Designing a minibinder against cyanate hydratase

Cyanate hydratase is an enzyme that breaks down cyanate, and this one comes from the fungal family Kickxellaceae. The site in question spans its C-terminal tail, a loop bearing both positive and negative charge, and neighbouring pieces of strand and helix.

The target sequence: MSANELLPPACTRLLHEKSRRKLTFSQIAKHLSHDEVWTAALFYGRATPTLKDIQLLADLLNLSAEALEEDFRMAGPPLREVSISGGTDPVVHPFHEAIGLYGPALRSVIVEKFGDGAVCAPSIKVRVEKIPRGKTNDVRLTLDAAYMPYQSW

The starting design, a helical minibinder of 94 residues: SEAEDRRIRREIERYIRMIEEKAAKIAPLVEKLGDPSASLNLNIFLDVFNRYVKQFETVKPEELPKALEAFQYLYDIAEIIYDVYKTEVEAMEN

Backbone model:
């Protein structure tokens, strides 16, 4: 499924202007003072901008802040538990598979290190980096999250 | 000292009320979002909070400083949850 076919009008317009201006998500994120992946999520309707974010985007991309604000308002909040309809995406699917495959191991190792508890999903921050490996680069996906141990004292 | 222990207990109780108040503000946001995942995330947080409150009922004096830190930390997490969901609801309404 093409990400652009299901996007709100605000996101379609943002992606168009990004492409036209040849801006990277890193450059846009710096302008917004946000994380790179969160900024990309914003362009794909998977993050919610503040009014300040909208103003900064409008200024950067020379768009009407009022029009952009209205389009985001009409789009509503992003879905959190979207079934992965593109389960064959060669970039994303392998990570989804890894969580399933390593789920019990991840839980066990986390519990050994932190004690029994829970992860705060809204606190998750995501980063993507290139990691050198000979003549190529590996992808590093980092997820940082607040952990709430059931026993703290 | 007993005076210091009473001071820390009062401060913990203050944070418990602050967390309860923040949770009371988060609940209507979750309702407006209508997203089962947001409801689950709030319930996961509340389960942790309720466990801390129960543990506080039997807290020993030497544990009071760490208990205070734990409730302060949980309040910080409640603020993160609130900020995320408030931003989403405001986008819907504005």
């Amino acid at each position: 499924m093409s990400a652009n076919e299901l996007l709100p009008p605000a996101c379609t317009r943002l992606l168009h202007e990004k492409s036209r201006r040849k801006l990277t998500f890193s450059q846009i994120a710096k302008h917004l003072s946000h994380d790179e992946v969160w900024t990309a999520a914003l362009f794909y309707g998977r993050a919610t901008p503040t009014l300040k974010d909208i103003q900064l985007l409008a200024d950067l991309l020379n768009l009407s802040a009022e029009a952009l604000e209205e389009d985001f308002r009409m789009a509503g909040p992003p879905l959190r538990e979207v079934s992965i309809s593109g389960g064959t995406d060669p970039v994303v699917h392998p990570f989804h598979e890894a969580i399933g495959l390593y789920g019990p191991a991840l839980r066990s190792v986390i519990v050994e290190k932190f004690g029994d508890g829970a992860v705060c999903a809204p606190s998750i921050k995501v980063r993507v980096e290139k990691i050198p490996r000979g003549k190529t680069n590996d992808v590093r996906l980092t997820l940082d999250a607040a952990y709430m141990p059931y026993q703290s004292w | 000292s007993e005076a210091e222990d009473r001071r820390i207990r009062r401060e913990i109780e203050r944070y418990i009320r602050m967390i309860e108040e923040k949770a009371a503000k988060i609940a209507p946001l979750v309702e407006k979002l209508g997203d089962p995942s947001a409801s689950l995330n709030l319930n996961i947080f509340l389960d942790v909070f309720n466990r801390y409150v129960k543990q506080f009922e039997t807290v020993k004096p030497e544990e009071l400083p760490k208990a205070l830190e734990a409730f302060q930390y949980l309040y910080d997490i409640a603020e993160i949850i609130y900020d995320v969901y408030k931003t989403e609801v405001e986008a819907m309404e504005n």

All structures and binding outcomes here are computed predictions, not laboratory measurements.

At the start, the binder's second and third helices meet the target's tail, M148 to W153, and the third also runs past target C120, P122 and S123. Binder D35 and E88 form salt bridges with R80 in the target's charged loop. Each trial makes substitutions in the best binder so far, called the template.

Is V48W+Q55H+L74M a stronger or weaker binder than the template? Neither: it is predicted to be about on par. In the second helix, W48 adds a hydrogen bond to the backbone of target P149, and H55 bonds to target W153 in place of the Y150 backbone. In the third, M74 loses hold of target M148. The gains and losses may cancel.

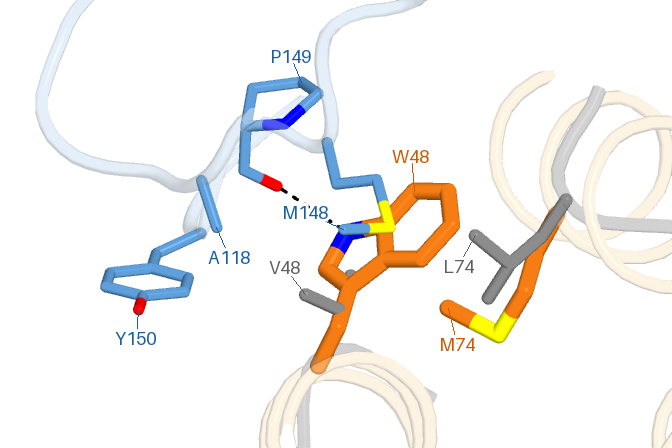
V48W and L74M near target M148, P149 and Y150, with old side chains in gray, new ones in orange and target residues in blue. Dashes in these pictures mark polar contacts in a single prediction; the text follows the consensus of the predictions, so the two can differ.

Does V48A+K66E+E93N tend to improve or spoil binding? In the predictions it seems to do neither. Alanine at 48 still rests against target M148 and Y150, suggesting that a small side chain suffices there. Third-helix positions 66 and 93 at most graze the target, before or after.

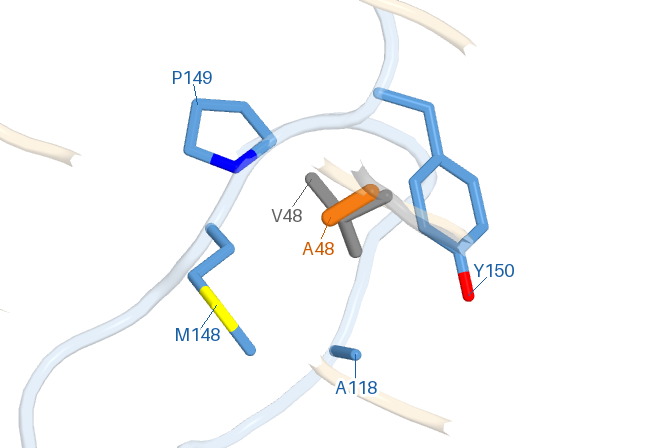
V48A beside target M148, P149 and Y150.

How does Q55R fare against the template? About equally, as modelled. Arginine keeps glutamine's contacts with target Q151 and W153, while its hydrogen bond moves from the backbone of target Y150 to that of W153. One long hydrogen-bond donor apparently stands in for another.

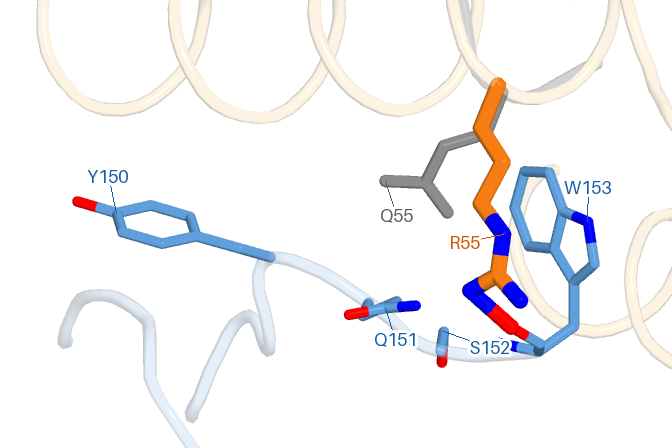
Q55R alongside target Y150, Q151, S152 and W153.

What is the effect of E63W on binding? Neutral: predicted binding is essentially unaltered. This third-helix position lies against target W153 as either glutamate or tryptophan, and the large ring finds no additional partner.

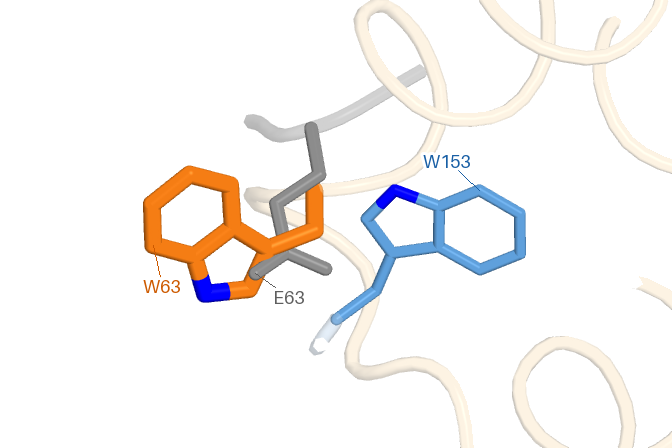
E63W next to target W153.

Does Y52V make a stronger or weaker binder? Neither, by computation. In the second helix, Y52 lies along target P149, Y150, S152 and W153, hydrogen bonding to S152 and the P149 backbone. Valine keeps only the W153 contact. Binder neighbours may compensate, as Q55 now bonds to the target's S152 backbone and F56 settles against its W153.

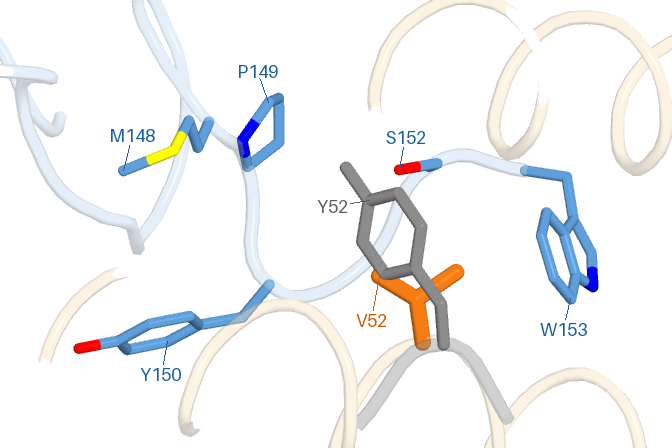
Y52V with target P149, Y150, S152 and W153.

Is binding improved or spoiled by L33R+Y52H+I80A? The prediction suggests neither. First-helix R33 gains a hydrogen bond to the backbone of target P78, but brings positive charge near target R80, whose salt bridge with binder D35 disappears. H52 keeps the bond to target S152 but not to P149, and third-helix A80 no longer reaches target S123.

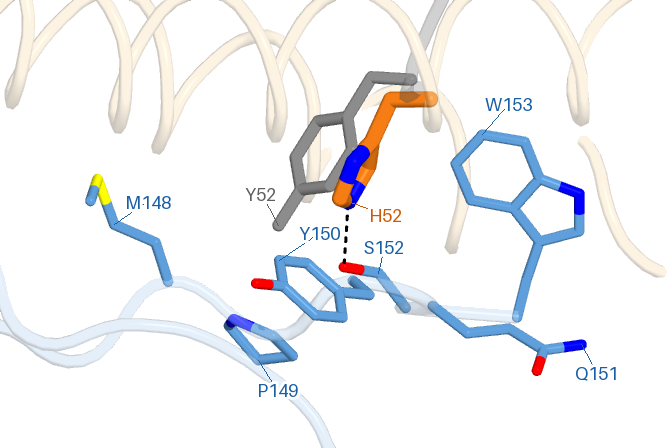
Y52H with target Y150, S152 and W153.

How does D35E+Y52E+Y73K compare with the template? It is predicted to fare worse. E35, in the loop before the second helix, retains the salt bridge to target R80, and third-helix K73 still bonds to the backbone of target Y147. E52 gives up target P149 and Y150, as valine did harmlessly. A charge beside that largely nonpolar stretch may be costly, but no substitution is isolated here.

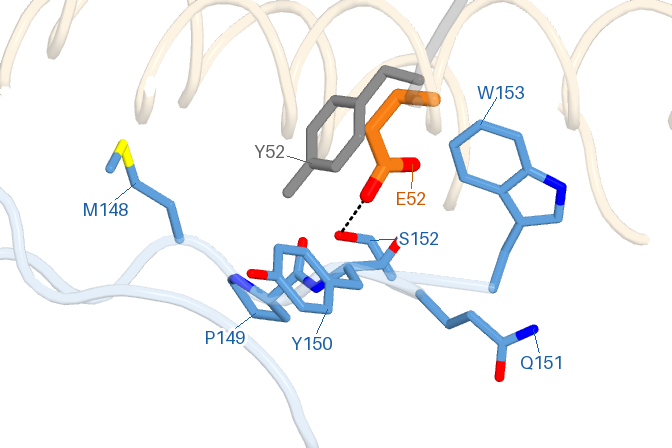
Y52E near target P149, Y150, S152 and W153.

What does Q55S do to binding? Its computed effect is neutral. The shorter serine drops the hydrogen bond to the target's Y150 backbone and the contact with its Q151, touching only W153. Glutamine's extra reach therefore seems to contribute little.

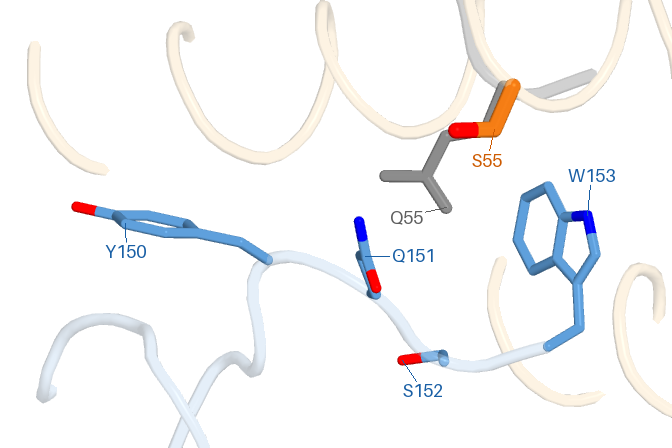
Q55S beside target Y150, Q151 and W153.

Is S37G stronger or weaker than the template? Its predicted binding is about level. Serine, early in the second helix, sits against target R80 and E81, whereas glycine only brushes them. In this template, that side-chain contact appears dispensable.

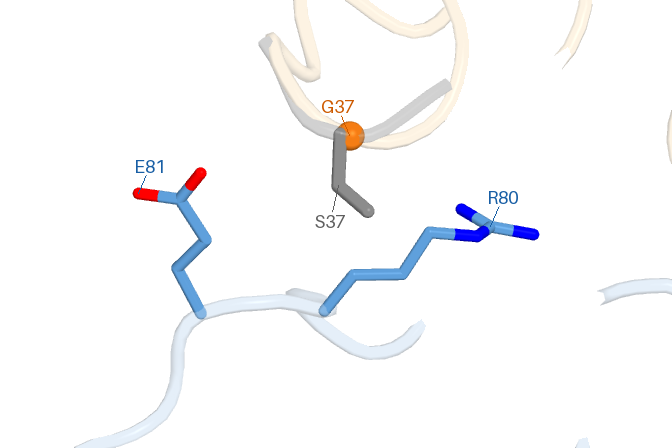
S37G facing target R80 and E81.

Does D35V+Y52K+M92L improve or spoil binding? It tends to spoil predicted binding. Valine at 35 loses the salt bridge and hydrogen bond to target R80, although binder P36 and S37 gain contact with target E81. K52 trades ring packing on target P149 and Y150 for more hydrogen bonding to the tail backbone, and third-helix L92 keeps touching target P77. A nonpolar 35 or a charged 52 could be responsible.

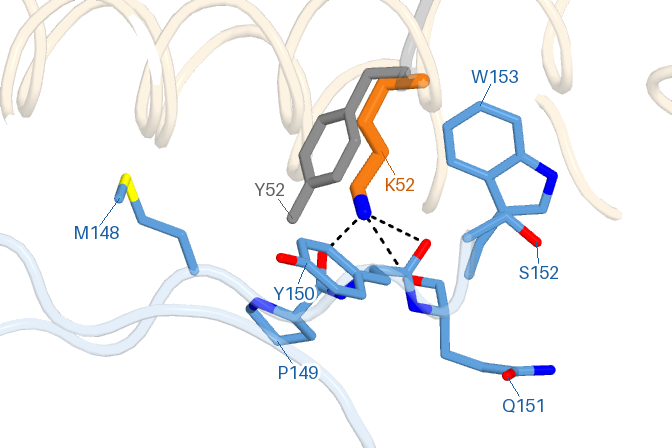
Y52K along target P149, Y150, Q151, S152 and W153.

How does D35S fare against the template? It fares better in the predictions and becomes the new template. Serine gives up aspartate's interactions with target R80 and hydrogen bonds to target E81 instead. Binder P36 now leans on E81 too, and binder S37 bonds to it through backbone and side chain.

Removing a negative charge plausibly lets this loop approach the target's glutamate. The D35V variant gained the same neighbouring contacts, but its valine side chain could offer no hydrogen bond, and it carried other substitutions.

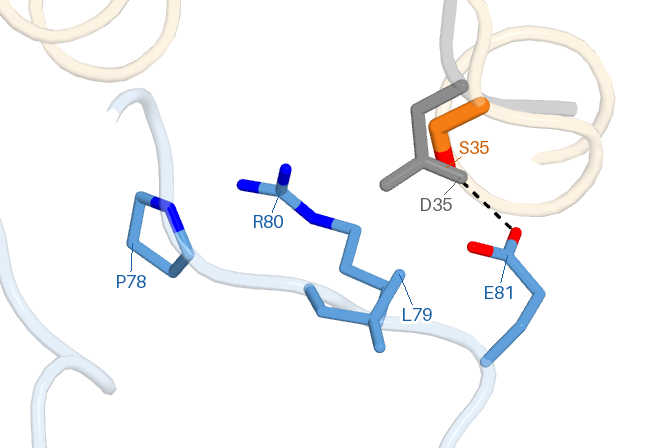
D35S beside target P78, L79, R80 and E81.

What is the effect of E88R? Strongly unfavourable: predicted binding suffers greatly. Third-helix E88 touches target P78 and pairs with target R80, while arginine makes no lasting contact. Binder L33 also loses target P77, and binder S37 and Y85 lose R80. Replacing an attraction with like charges probably unsettles this whole part of the interface.

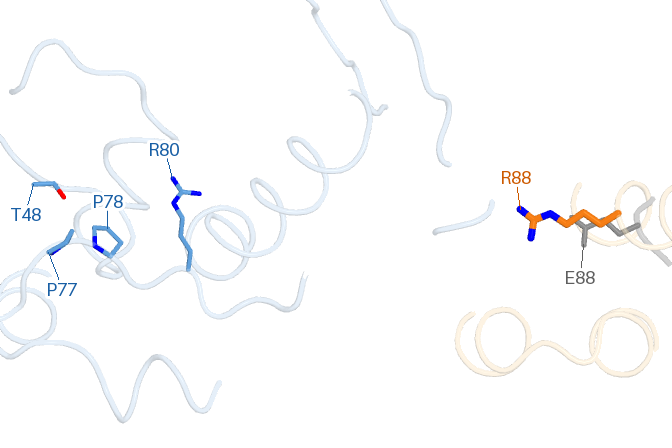
E88R near target P77, P78 and R80.

Is Y73F a stronger or weaker binder? Neither, as modelled. Without its hydroxyl, the ring loses the hydrogen bond to the backbone of target Y147 and instead nestles against target Y147 and M148. Nonpolar contact seems a fair exchange here.

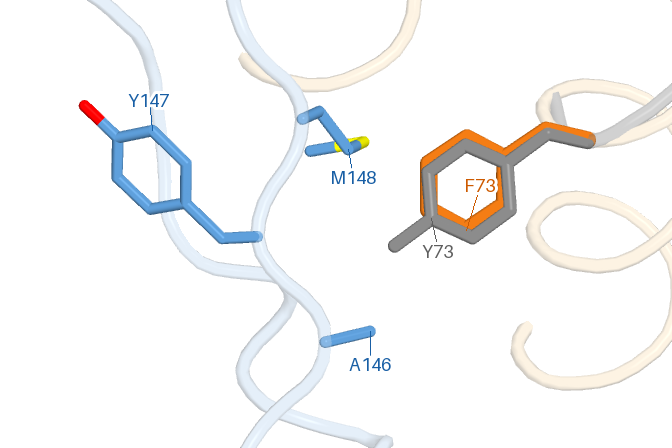
Y73F beside target A146, Y147 and M148.

Does P36K+R51D+L74I help or harm binding? It is predicted to harm it severely. K36 replaces proline's packing on target E81 with a backbone hydrogen bond, and binder S37 loses its side-chain bond to E81. Second-helix D51 and third-helix I74 scarcely reach their former partners, target Y150 and M148. Several patches loosen together, so the blame cannot be assigned.

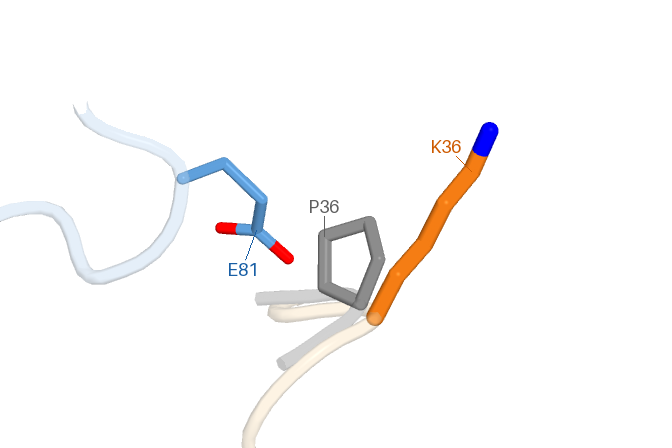
P36K next to target E81.

How does E88Y fare compared with the template? Far worse, by prediction. Tyrosine lies against target P77, P78 and R80 and even hydrogen bonds to R80, but the salt bridge is gone, as is the bond from binder S35 to target E81. Together with E88R, this suggests that position 88 needs negative charge more than added contact.

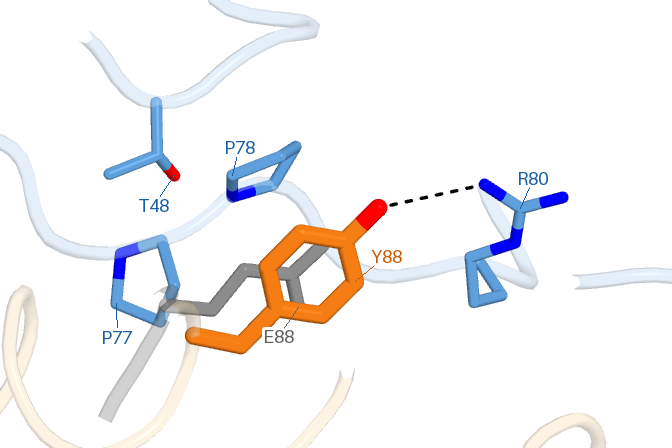
E88Y with target P77, P78 and R80.

What effect does S37Y+Y52F+F56I have? An unfavourable one: modelled binding suffers. Y37 keeps its backbone bond to target E81 but loses the side-chain one. F52 loses tyrosine's hydrogen bonds and its packing on target P149 and Y150, while second-helix I56 meets target W153 more fully. Since Y52V was tolerated earlier, position 37 is a reasonable suspect, though unproven.

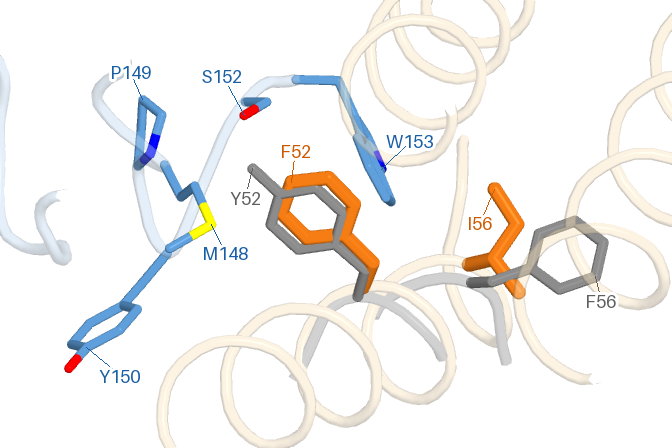
Y52F and F56I near target P149, Y150, S152 and W153.

Is A38V+N41D+T87L stronger or weaker than the template? It is predicted to be stronger, and these substitutions join D35S in the template. In the second helix, V38 presses against target R80, which alanine hardly reached, and position 41 shifts from target P122 to A121. In the third, L87 extends threonine's contact with target T48 to P49 and T50.

Larger nonpolar side chains may fill space at the interface, outweighing a lost contact between binder Y85 and target R80. The gain, however, belongs to the set as a whole.

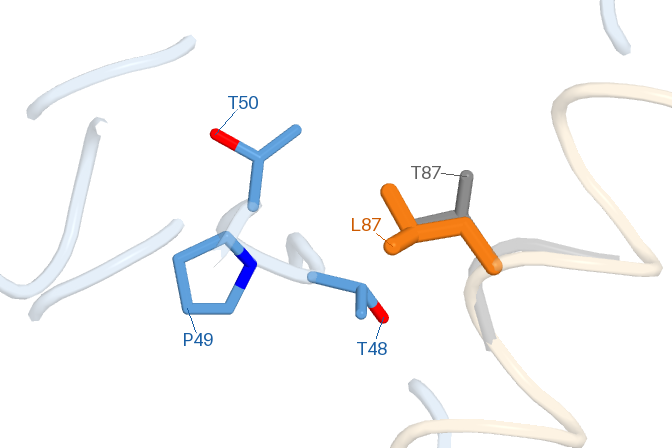
T87L beside target T48, P49 and T50.

Does Y52F+Q55K+Y73L tend to improve or spoil binding? It tends to spoil it in the predictions. F52 loses the hydrogen bonds to target P149 and S152, and L73 loses the one to target Y147 without the packing that phenylalanine supplied there. K55 gains bonds to target Q151 and the W153 backbone. Each position tolerated a different substitution alone, so the losses may add up, or these particular side chains may fit poorly.

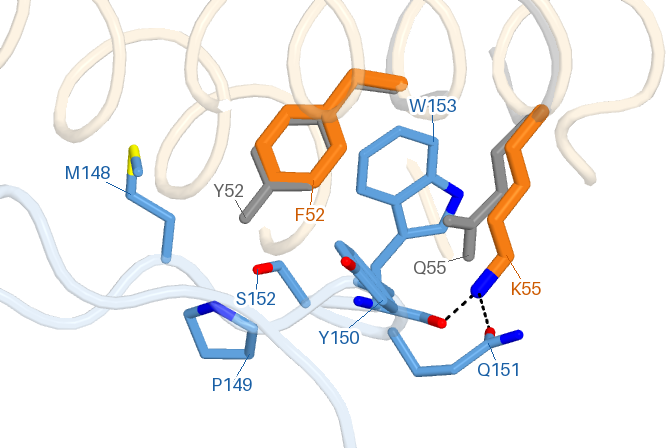
Y52F and Q55K along target Y150, Q151, S152 and W153.

The best design overall is D35S+A38V+N41D+T87L. It is predicted to bind far better than the start, and its interface is modelled with confidence.

Its sequence: SEAEDRRIRREIERYIRMIEEKAAKIAPLVEKLGSPSVSLDLNIFLDVFNRYVKQFETVKPEELPKALEAFQYLYDIAEIIYDVYKLEVEAMEN

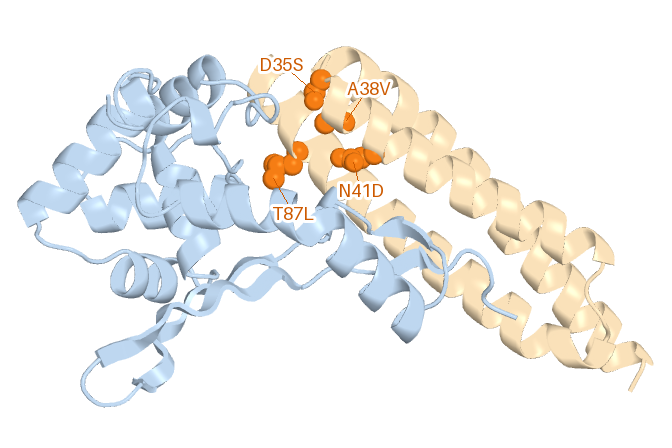
The whole final complex, with the target in pale blue, the binder in pale orange and the side chains that differ from the start as orange spheres.

What does this target want from a binder? The predictions favor, most clearly, a match to its R80 and E81. That means glutamate at binder position 88 to pair with R80, and a small, neutral hydrogen-bond donor at 35, followed by P36 and S37, to engage E81. They also favor binder V38, D41 and L87 as a group, meeting target R80, A121 and the T48 to T50 loop respectively.

Along the target's tail, binder Y52 and Y73 supply hydrogen bonds while V48, F71 and L74 supply nonpolar packing. This region looks more forgiving: positions 48, 55 and 63 accept quite different side chains, and 73 accepts phenylalanine. Binder I77, I81 and V84 cover the patch around target C120 and P122, though their importance is untested.

The predictions argue against giving up the acid at 88 and against P36K+R51D+L74I. More tentatively, because the evidence comes from combinations, they discourage a charge or phenylalanine at 52, a bulky residue at 37, and losing the hydrogen bonds of 52 and 73 together.